Side-chain replacements in a minibinder against FlgD

The starting design is a 78-residue minibinder directed at FlgD, a flagellar hook assembly protein from Clostridia. The target sequence may represent one domain of the protein. All structures and binding effects here come from calculation, not experiment.

Target sequence: MAVNPIGENSSVQSWASREILKKDDFLRLLITQLRQQDPLDPVDNTEFVAQMTQLTSLEELQDMNENLEKLVEIQEILGKQESFFSAAALLGKGVEAKNPETGEEFAGQVRGFYSREGEITLVLDDSEIPASWVYRVGIAEEGEQVQ

Starting design: STREKALAAIQEQFEAAKEAVANGEEISFDIVLVIPEDDDGELDEDDIELIRDALIAMEQWLQRKAIERVLGLPSDDQ

Here is the predicted structure of the unmutated complex.
């Protein structure tokens, strides 16, 4: 059951205006249809309601597309956060990495990192490397584990 | 101490990030943490955990502000 805020419309907010106008227009058309119809042949009301419901559904699908776009944007934000948390979990750990273009290998304890627009660069003892180059993570200190 | 220096650096970057959010700037996370050399490069596990928790708290705050902006929610009264 959709509950619409009927009554004191506060503004010209497009979402609220669309919902209120659509509901009022539908009710008005339905009342007009019922008042003009002969009770002896009552109804293509089912067909009229189906047509109006289909129009309402198209507008709701457009609203859903807007919400899906927001959800995609939120998923990107969450993905960047995941990368950040993974980098933070590497602090103090030993890693092994390899430059895929040159084959040069790196190893060392992660002493820090840069996080810029979701791209992670690890700071090792003597070098800075992209986190994507890491292929093995070890325990740098005895007795401690990342959960 | 190294713990205090690392946490102070994180807090300083967090305050800068809060100002950027308040100014409507791009919500991003640019954190640099490098262990000072004069500490012999050793942090005990409790220090690393504290530093990690501080970084996570900052990133969670930034994430919330970014999501609020996408959703059009108020950010100052909450």
């Amino acid at each position: 059951m959709a509950v619409n805020p009927i009554g004191e419309n506060s503004s010209v907010q497009s979402w609220a205006s669309r919902e209120i106008l659509k509901k009022d227009d539908f009710l008005r058309l339905l009342i007009t249809q019922l008042r003009q119809q002969d009770p002896l042949d009552p109804v293509d009301n089912t067909e009229f309601v189906a047509q109006m419901t289909q129009l309402t559904s198209l507008e709701e699908l457009q609203d859903m597309n807007e919400n899906l776009e927001k959800l995609v944007e939120i998923q990107e934000i969450l993905g960047k956060q995941e990368s950040f948390f993974s980098a933070a979990a590497l602090l103090g750990k030993g890693v092994e990495a390899k430059n895929p273009e040159t084959g040069e290998e790196f190893a060392g304890q992660v002493r820090g990192f840069y996080s810029r627009e979701g791209e992670i660069t690890l700071v090792l003892d003597d070098s800075e490397i992209p986190a994507s180059w890491v292929y093995r993570v070890g325990i740098a200190e005895e007795g401690e584990q990342v959960q | 101490s190294t713990r205090e220096k690392a946490l102070a650096a994180i807090q300083e970057q967090f305050e800068a990030a809060k100002e950027a959010v308040a100014n409507g700037e791009e919500i991003s996370f640019d954190i640099v943490l490098v262990i000072p050399e004069d500490d012999d490069g050793e942090l005990d596990e409790d220090d690393i955990e504290l530093i990690r928790d501080a970084l996570i708290a900052m990133e969670q705050w930034l994430q919330r502000k970014a999501i609020e902006r996408v959703l059009g929610l108020p950010s100052d009264d909450q």

The binder sits on the target through a strand and a helix. Its first strand and flanking loops, Phe29 to Ile35, run alongside the target strand spanning Arg111 to Arg116, held by backbone hydrogen bonds. Its second helix lies along a largely nonpolar helical surface of the target. Binder Ile48 and Arg52 meet target Leu91, Ala88 and Ala89; binder Leu55, Ile56 and Glu59 gather around target Phe84 and Phe85; and binder Gln63 to Leu71 reach target Ile77 and Ile74.

Each variant is made from, and compared with, the working design, meaning the best one so far. Replacements always refer to the binder.

1. With p.Asp53Glu, predicted affinity is essentially unchanged. This position in the second helix makes no steady contact with the target as either residue, so lengthening the acidic side chain appears to offer nothing. Asp53 stays.

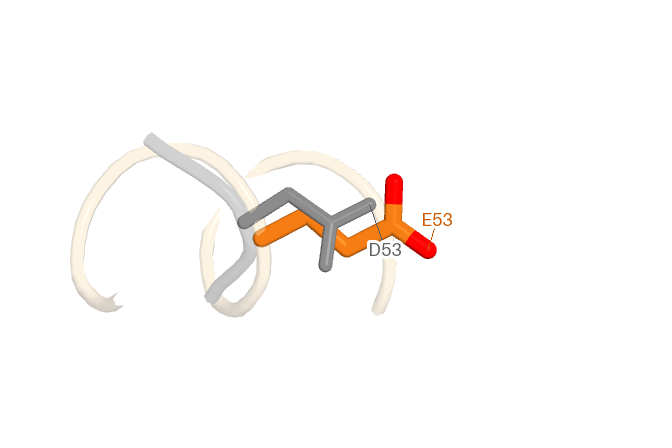
The p.Asp53Glu site, with the old side chain gray and the new one orange; target residues, blue in these close-ups, are too distant to appear here. Here and below, any dashes link polar atoms that lie close in one sampled model; the text goes by what most predictions agree on, which may be fewer bonds.

2. The replacement p.Leu33Ile leaves predicted binding about the same. Leu33, in the binder strand, rests against target Leu91. Isoleucine loses that contact but forms backbone hydrogen bonds with target Gly112 and Phe113, while binder Arg52 slips off target Ala89. The gains and losses may cancel, and the variant is set aside.

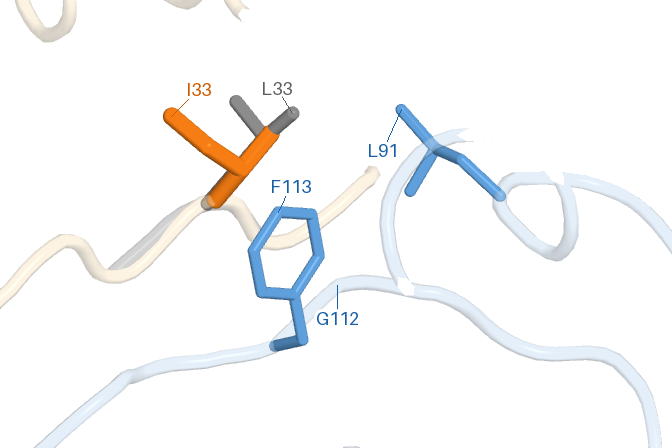
Close-up of p.Leu33Ile with target Leu91, Gly112 and Phe113.

3. Combining p.Glu45Asp and p.Glu59Lys lowers predicted affinity. Position 45 has no steady contact before or after. Glu59 lies against target Gln81, Phe84 and Phe85, whereas lysine misses Phe85. Binder Arg52 also loses its hydrogen bond to the target Ala88 backbone, and a new salt bridge from binder Glu37 to target Arg111 evidently does not compensate. Position 59 is the likelier cause, though it is not isolated. Neither replacement is kept.

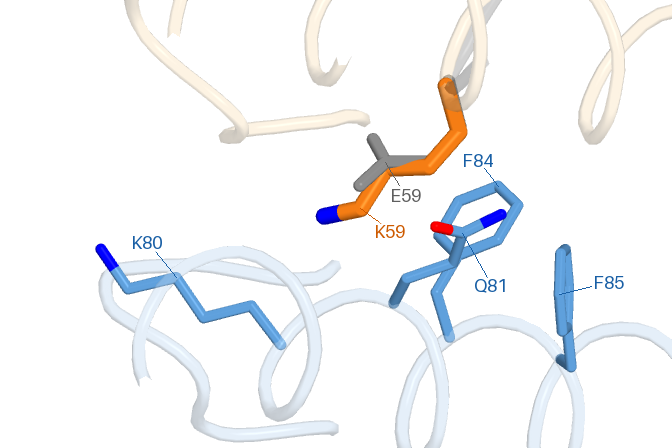
Close-up of p.Glu59Lys with target Lys80, Gln81, Phe84 and Phe85.

4. Predicted binding holds steady with p.Phe29Leu and p.Ile31Val. The loop residue Phe29 covers target Phe84, but leucine only grazes target Lys80 and Ser115. Val31 picks up Phe84 and preserves the backbone pairing with Ser115, while binder Glu59 leaves target Gln81. Phe84 thus changes partners, which may explain the even result. The pair is not retained.

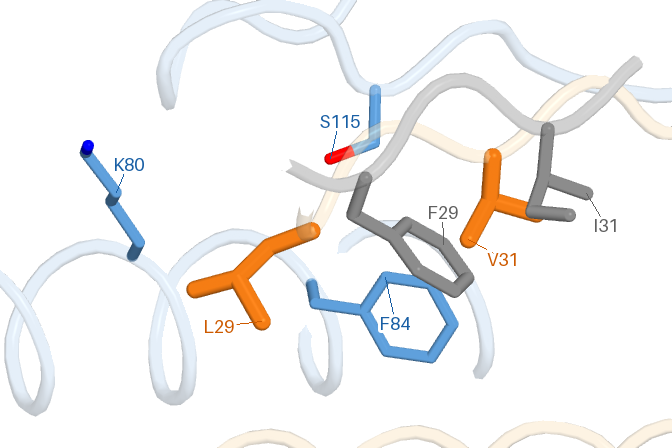
Close-up of p.Phe29Leu and p.Ile31Val with target Lys80, Phe84 and Ser115.

5. For p.Leu71Ile, predicted affinity stays level. Leu71, at the far end of the helical contact, sits against target Ile74; isoleucine merely brushes Ile74 and Lys70, and binder Arg52 loses target Ala89. A snug fit at this edge seems to matter little. Leu71 remains.

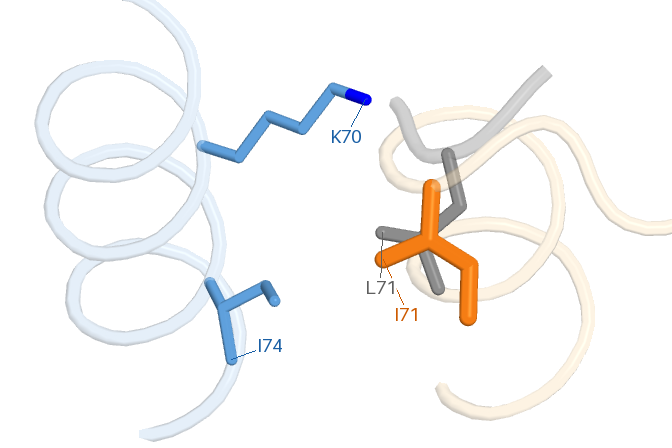
Close-up of p.Leu71Ile with target Lys70 and Ile74.

6. Introducing p.Glu42Leu makes no appreciable difference to predicted binding. The loop glutamate has no steady partner, and leucine reaches target Gln109. A nonpolar contact with a polar residue outside the main site probably contributes little, and it is not carried forward.

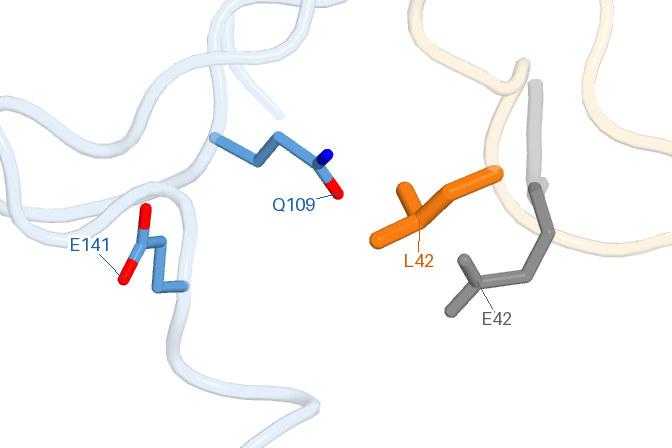
Close-up of p.Glu42Leu with target Gln109 and Glu141.

7. With p.Leu33Phe, predicted affinity increases. Phenylalanine keeps leucine's contact with target Leu91 and adds a backbone hydrogen bond with target Phe113. Isoleucine also made that bond, but it lost Leu91 and brought no gain. The advantage may therefore lie in having both strand pairing and a broad nonpolar side chain against Leu91. Phe33 enters the working design.

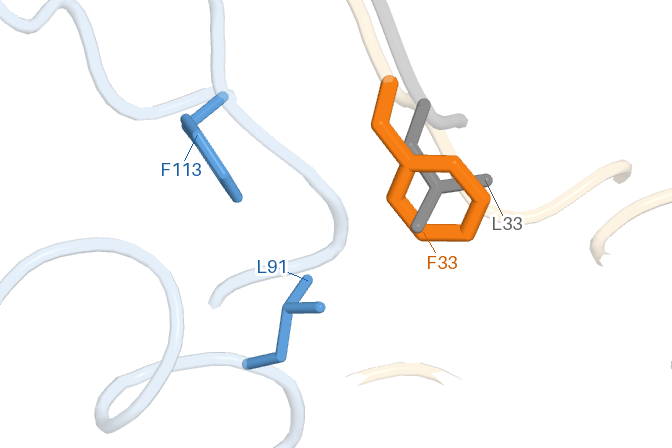
Close-up of p.Leu33Phe with target Leu91 and Phe113.

8. Together, p.Glu45Asn and p.Ile56Ala leave predicted affinity about where it was. Position 45 still has no steady partner. Alanine, although much smaller than isoleucine, continues to touch target Phe85, and binder Arg52 gains a hydrogen bond to the target Ala89 backbone. Bulk at position 56 appears dispensable. The working design is unchanged.

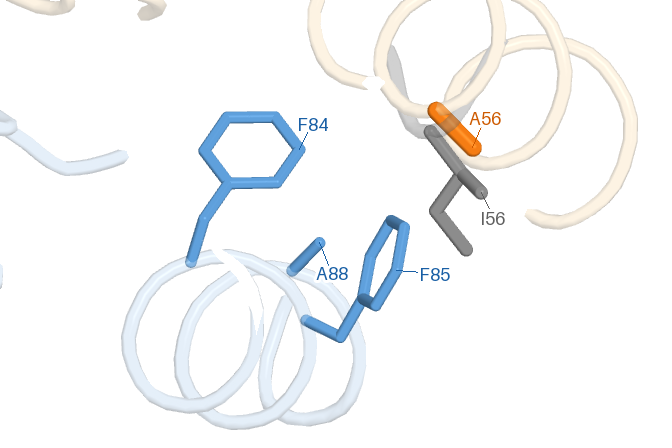
Close-up of p.Ile56Ala with target Phe84, Phe85 and Ala88.

9. The pair p.Ile56Leu and p.Glu59Asp gives similar predicted binding. Leu56 extends the contact from target Phe85 to Phe84 and Ala88 as well. The shorter Asp59 keeps Phe84 but gives up Gln81 and Phe85, and binder Gln60 also loses Phe85. Wider coverage from one position may offset the retreat of the other. Neither is adopted.

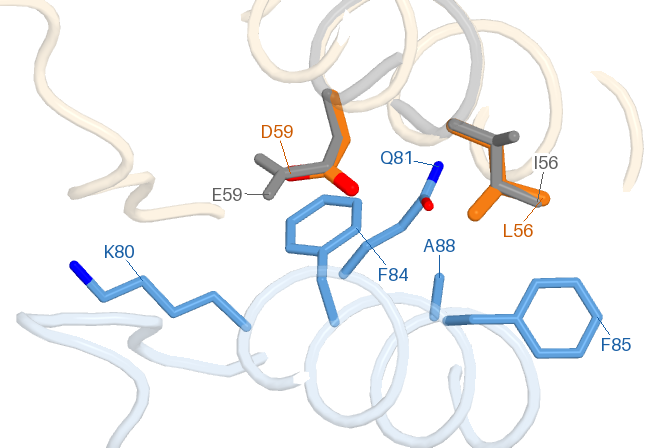
Close-up of p.Ile56Leu and p.Glu59Asp with target Lys80, Gln81, Phe84, Phe85 and Ala88.

10. Predicted binding is stronger with p.Ile56Val and p.Glu59Tyr. Valine stays on target Phe85, and tyrosine meets the same Gln81, Phe84 and Phe85 as glutamate. Further along, binder Gln63 gains a hydrogen bond to the target Ile77 backbone and binder Ile67 reaches target Leu78, while binder Val34 loses target Val123. An aromatic ring plausibly suits the two phenylalanines better than a carboxylate, which is costly to remove from water. The gain belongs to the pair, however, and both join the working design.

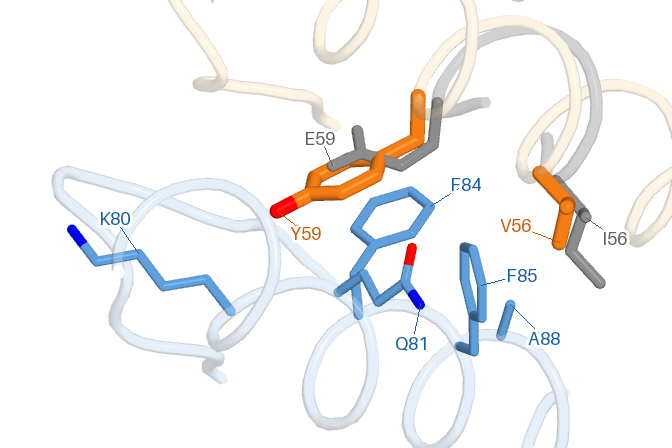
Close-up of p.Ile56Val and p.Glu59Tyr with target Lys80, Gln81, Phe84, Phe85 and Ala88.

11. With p.Gln60Ser and p.Val70Ile, predicted affinity hardly moves. Serine only skims target Phe85, against which glutamine rests. Ile70 touches the same target Lys70, Glu73 and Ile74 as valine, so its extra carbon finds no new partner. Both positions seem tolerant, and both stay as they were.

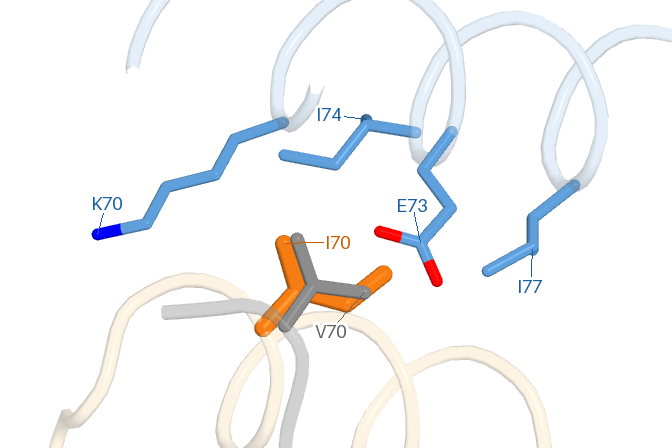
Close-up of p.Val70Ile with target Lys70, Glu73, Ile74 and Ile77.

12. The single replacement p.Tyr59Val decreases predicted affinity. Valine still reaches target Gln81, Phe84 and Phe85, and binder Ile35 gains target Leu91. However, the Gln63 bond to the target Ile77 backbone and the Ile67 contact with target Leu78, both of which arrived with tyrosine, disappear. Being nonpolar is apparently not enough here; the ring probably covers more surface and may help seat the helix. Tyr59 stays.

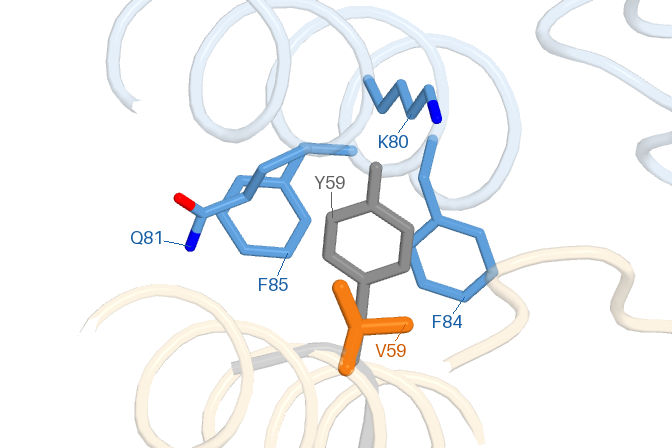
Close-up of p.Tyr59Val with target Lys80, Gln81, Phe84 and Phe85.

13. Predicted affinity is higher with p.Ile35Leu and p.Gln63Val. In the loop after the strand, Leu35 retains the packing and backbone pairing with target Arg111, adds further hydrogen bonding to it, and reaches target Leu91. Val63 gives up glutamine's hydrogen bonds to target Ile77 and Gln81 but still lies against both. Binder Phe29 and Tyr59 gain target Lys80, while binder Ile48, Arg52 and Ile67 lose target Leu91, Ala89 and Leu78, respectively. Better nonpolar fit may outweigh the lost bonds, though neither replacement can be credited alone. Both are carried forward.

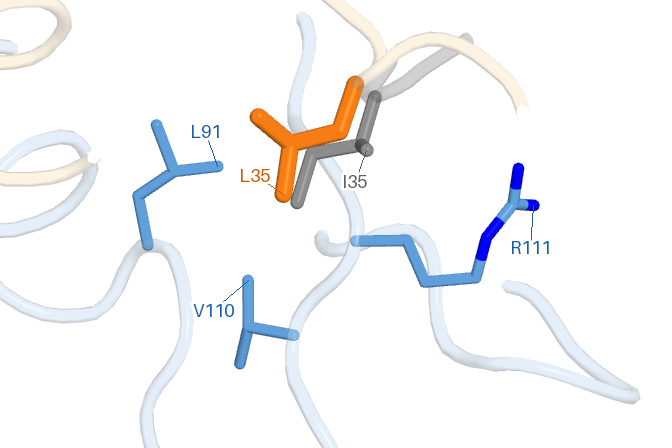
Close-up of p.Ile35Leu with target Leu91, Val110 and Arg111.

14. Pairing p.Arg52Lys with p.Ala66Leu makes predicted binding weaker. Arg52 lies against target Ala88 and Leu91 and hydrogen-bonds to their backbones. Lysine adds contact with Ala89 and bonds to Ala89 and Leu91 instead; both side chains sit near the like-charged target Lys93. Leu66 touches target Ile77, as alanine does. These contacts do not explain the decline, and the pair is dropped.

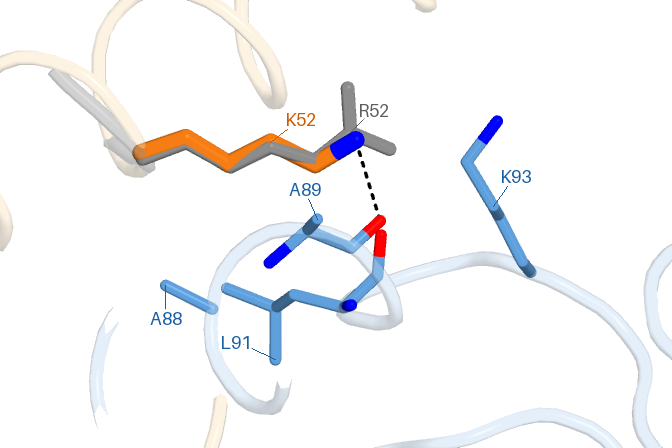
Close-up of p.Arg52Lys with target Ala88, Ala89, Leu91 and Lys93.

15. After p.Val63Thr, predicted affinity is comparable. Threonine has much the shape of valine, keeps target Ile77 and Gln81, and restores a hydrogen bond to Gln81. Binder Arg52 and Ile67 regain target Ala89 and Leu78, while binder Phe29 loses target Lys80. The new bond may simply repay the cost of taking a hydroxyl out of water. Val63 is retained.

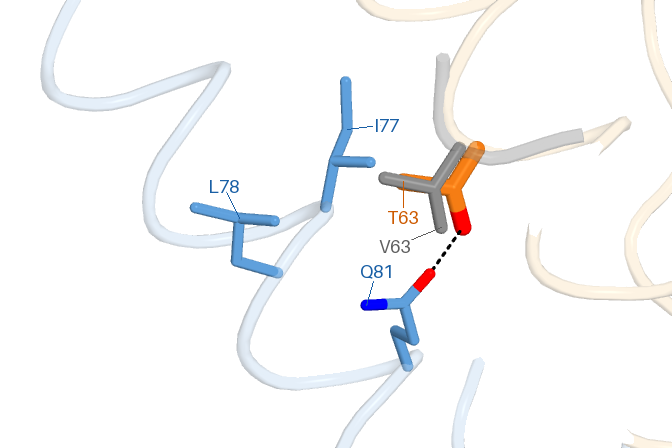
Close-up of p.Val63Thr with target Ile77, Leu78 and Gln81.

16. With p.Leu55Tyr, predicted binding is far weaker. Leu55 touches both Phe84 in the target helix and Phe113 in the target strand, whereas tyrosine keeps only Phe84. Binder Ile48 regains target Leu91, and binder Glu45 comes near the like-charged target Glu142. The likely explanation is that a larger, hydroxyl-bearing ring cannot fit the nonpolar space between the two phenylalanines. Leu55 stays.

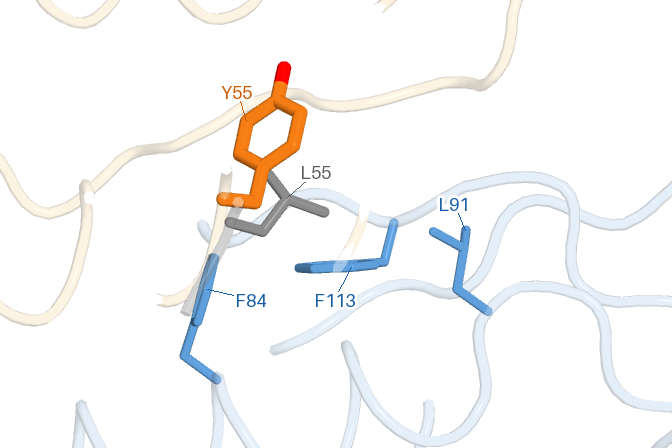
Close-up of p.Leu55Tyr with target Phe84, Leu91 and Phe113.

17. The combination of p.Asp30Glu and p.Val56Ile leaves predicted affinity much the same. In the loop, Glu30 stays against target Arg116 but trades aspartate's hydrogen bond to the target Glu117 backbone for proximity to that residue's negative charge. Ile56 touches target Phe85 just as valine does. Its return without a net cost suggests that tyrosine mattered more in variant 10. Neither replacement is kept.

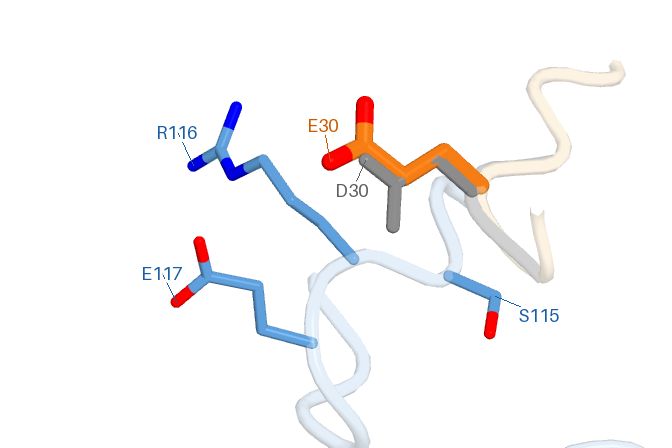
Close-up of p.Asp30Glu with target Ser115, Arg116 and Glu117.

18. No clear shift in predicted binding follows p.Ile31Met and p.Ala66Tyr. Methionine preserves the contact with target Phe84 and the backbone pairing with Ser115, and Tyr66, like alanine, meets target Ile77. Binder Arg52 gains target Ala89, while binder Phe29 loses target Lys80. Since tyrosine is accommodated, bulk alone at position 66 is a poor explanation for variant 14. The working design stands.

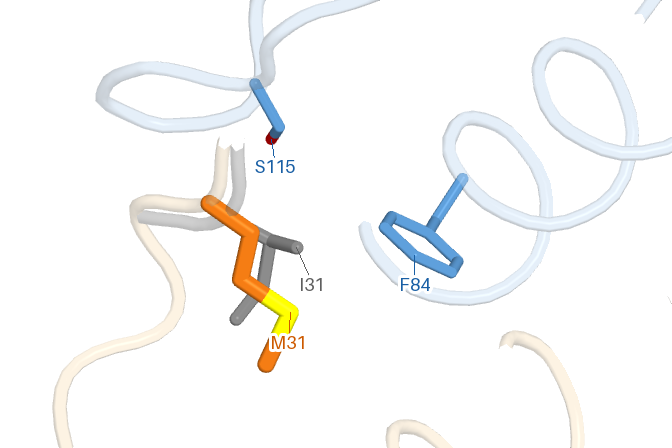
Close-up of p.Ile31Met with target Phe84 and Ser115.

19. With p.Leu35Met and p.Arg52Lys, predicted affinity is about equal. Methionine reproduces leucine's contacts with target Leu91 and Arg111. Lys52 now touches only target Ala88, without arginine's backbone hydrogen bonds or its closeness to Lys93. Binder Phe29 gains a backbone hydrogen bond to target Ser115, and binder Ile48 regains Leu91. Lysine is thus tolerated in this setting, leaving the cause of the decline in variant 14 unresolved. The pair is not adopted.

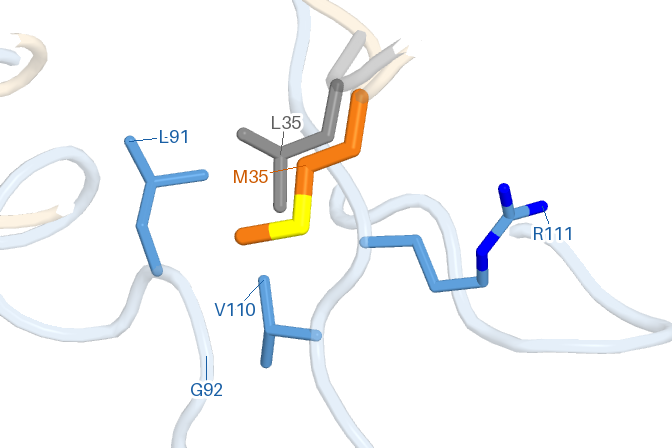
Close-up of p.Leu35Met with target Leu91, Gly92, Val110 and Arg111.

The best design overall is variant 13, which carries p.Leu33Phe, p.Ile35Leu, p.Ile56Val, p.Glu59Tyr and p.Gln63Val. Its predicted binding is far stronger than that of the starting design, and its interface is modelled with confidence.

Final design: STREKALAAIQEQFEAAKEAVANGEEISFDIVFVLPEDDDGELDEDDIELIRDALVAMYQWLVRKAIERVLGLPSDDQ

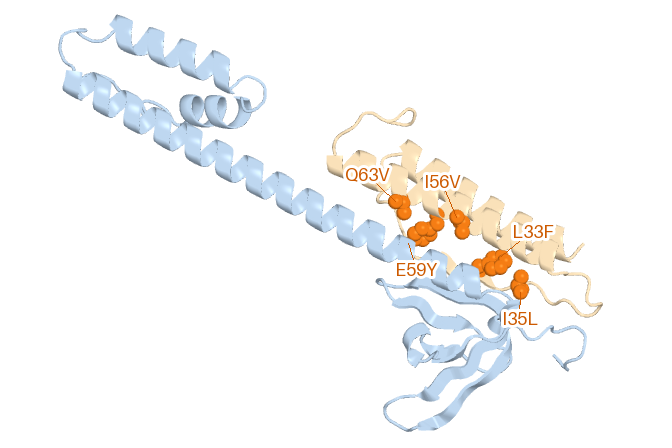
The whole final complex, with the target pale blue, the binder pale orange and the side chains that differ from the start shown as orange spheres.

Against this target, the predictions favor a binder that pairs a strand with the target backbone at Arg111, Phe113 and Ser115 while covering the neighboring nonpolar surface. On the strand side, they favor phenylalanine at binder position 33 and leucine or methionine at 35, both against target Leu91. Position 31 accepts several nonpolar side chains beside target Phe84.

On the helix, the predictions favor leucine at 55, bridging target Phe84 and Phe113, and tyrosine at 59, over target Lys80, Gln81 and Phe84. Compact valine or threonine serves at 63 against target Ile77 and Gln81, and nonpolar residues of various sizes serve at 56 against Phe85. Arg52, which bonds to the target backbone at Ala88 and Leu91, is worth keeping, since neither lysine-bearing variant does better. The changes tried at 42 and 53, or at the edge positions 70 and 71, bring no predicted benefit. Above all, the predictions argue against tyrosine at 55, then against valine and probably lysine at 59, and against combining Lys52 with Leu66.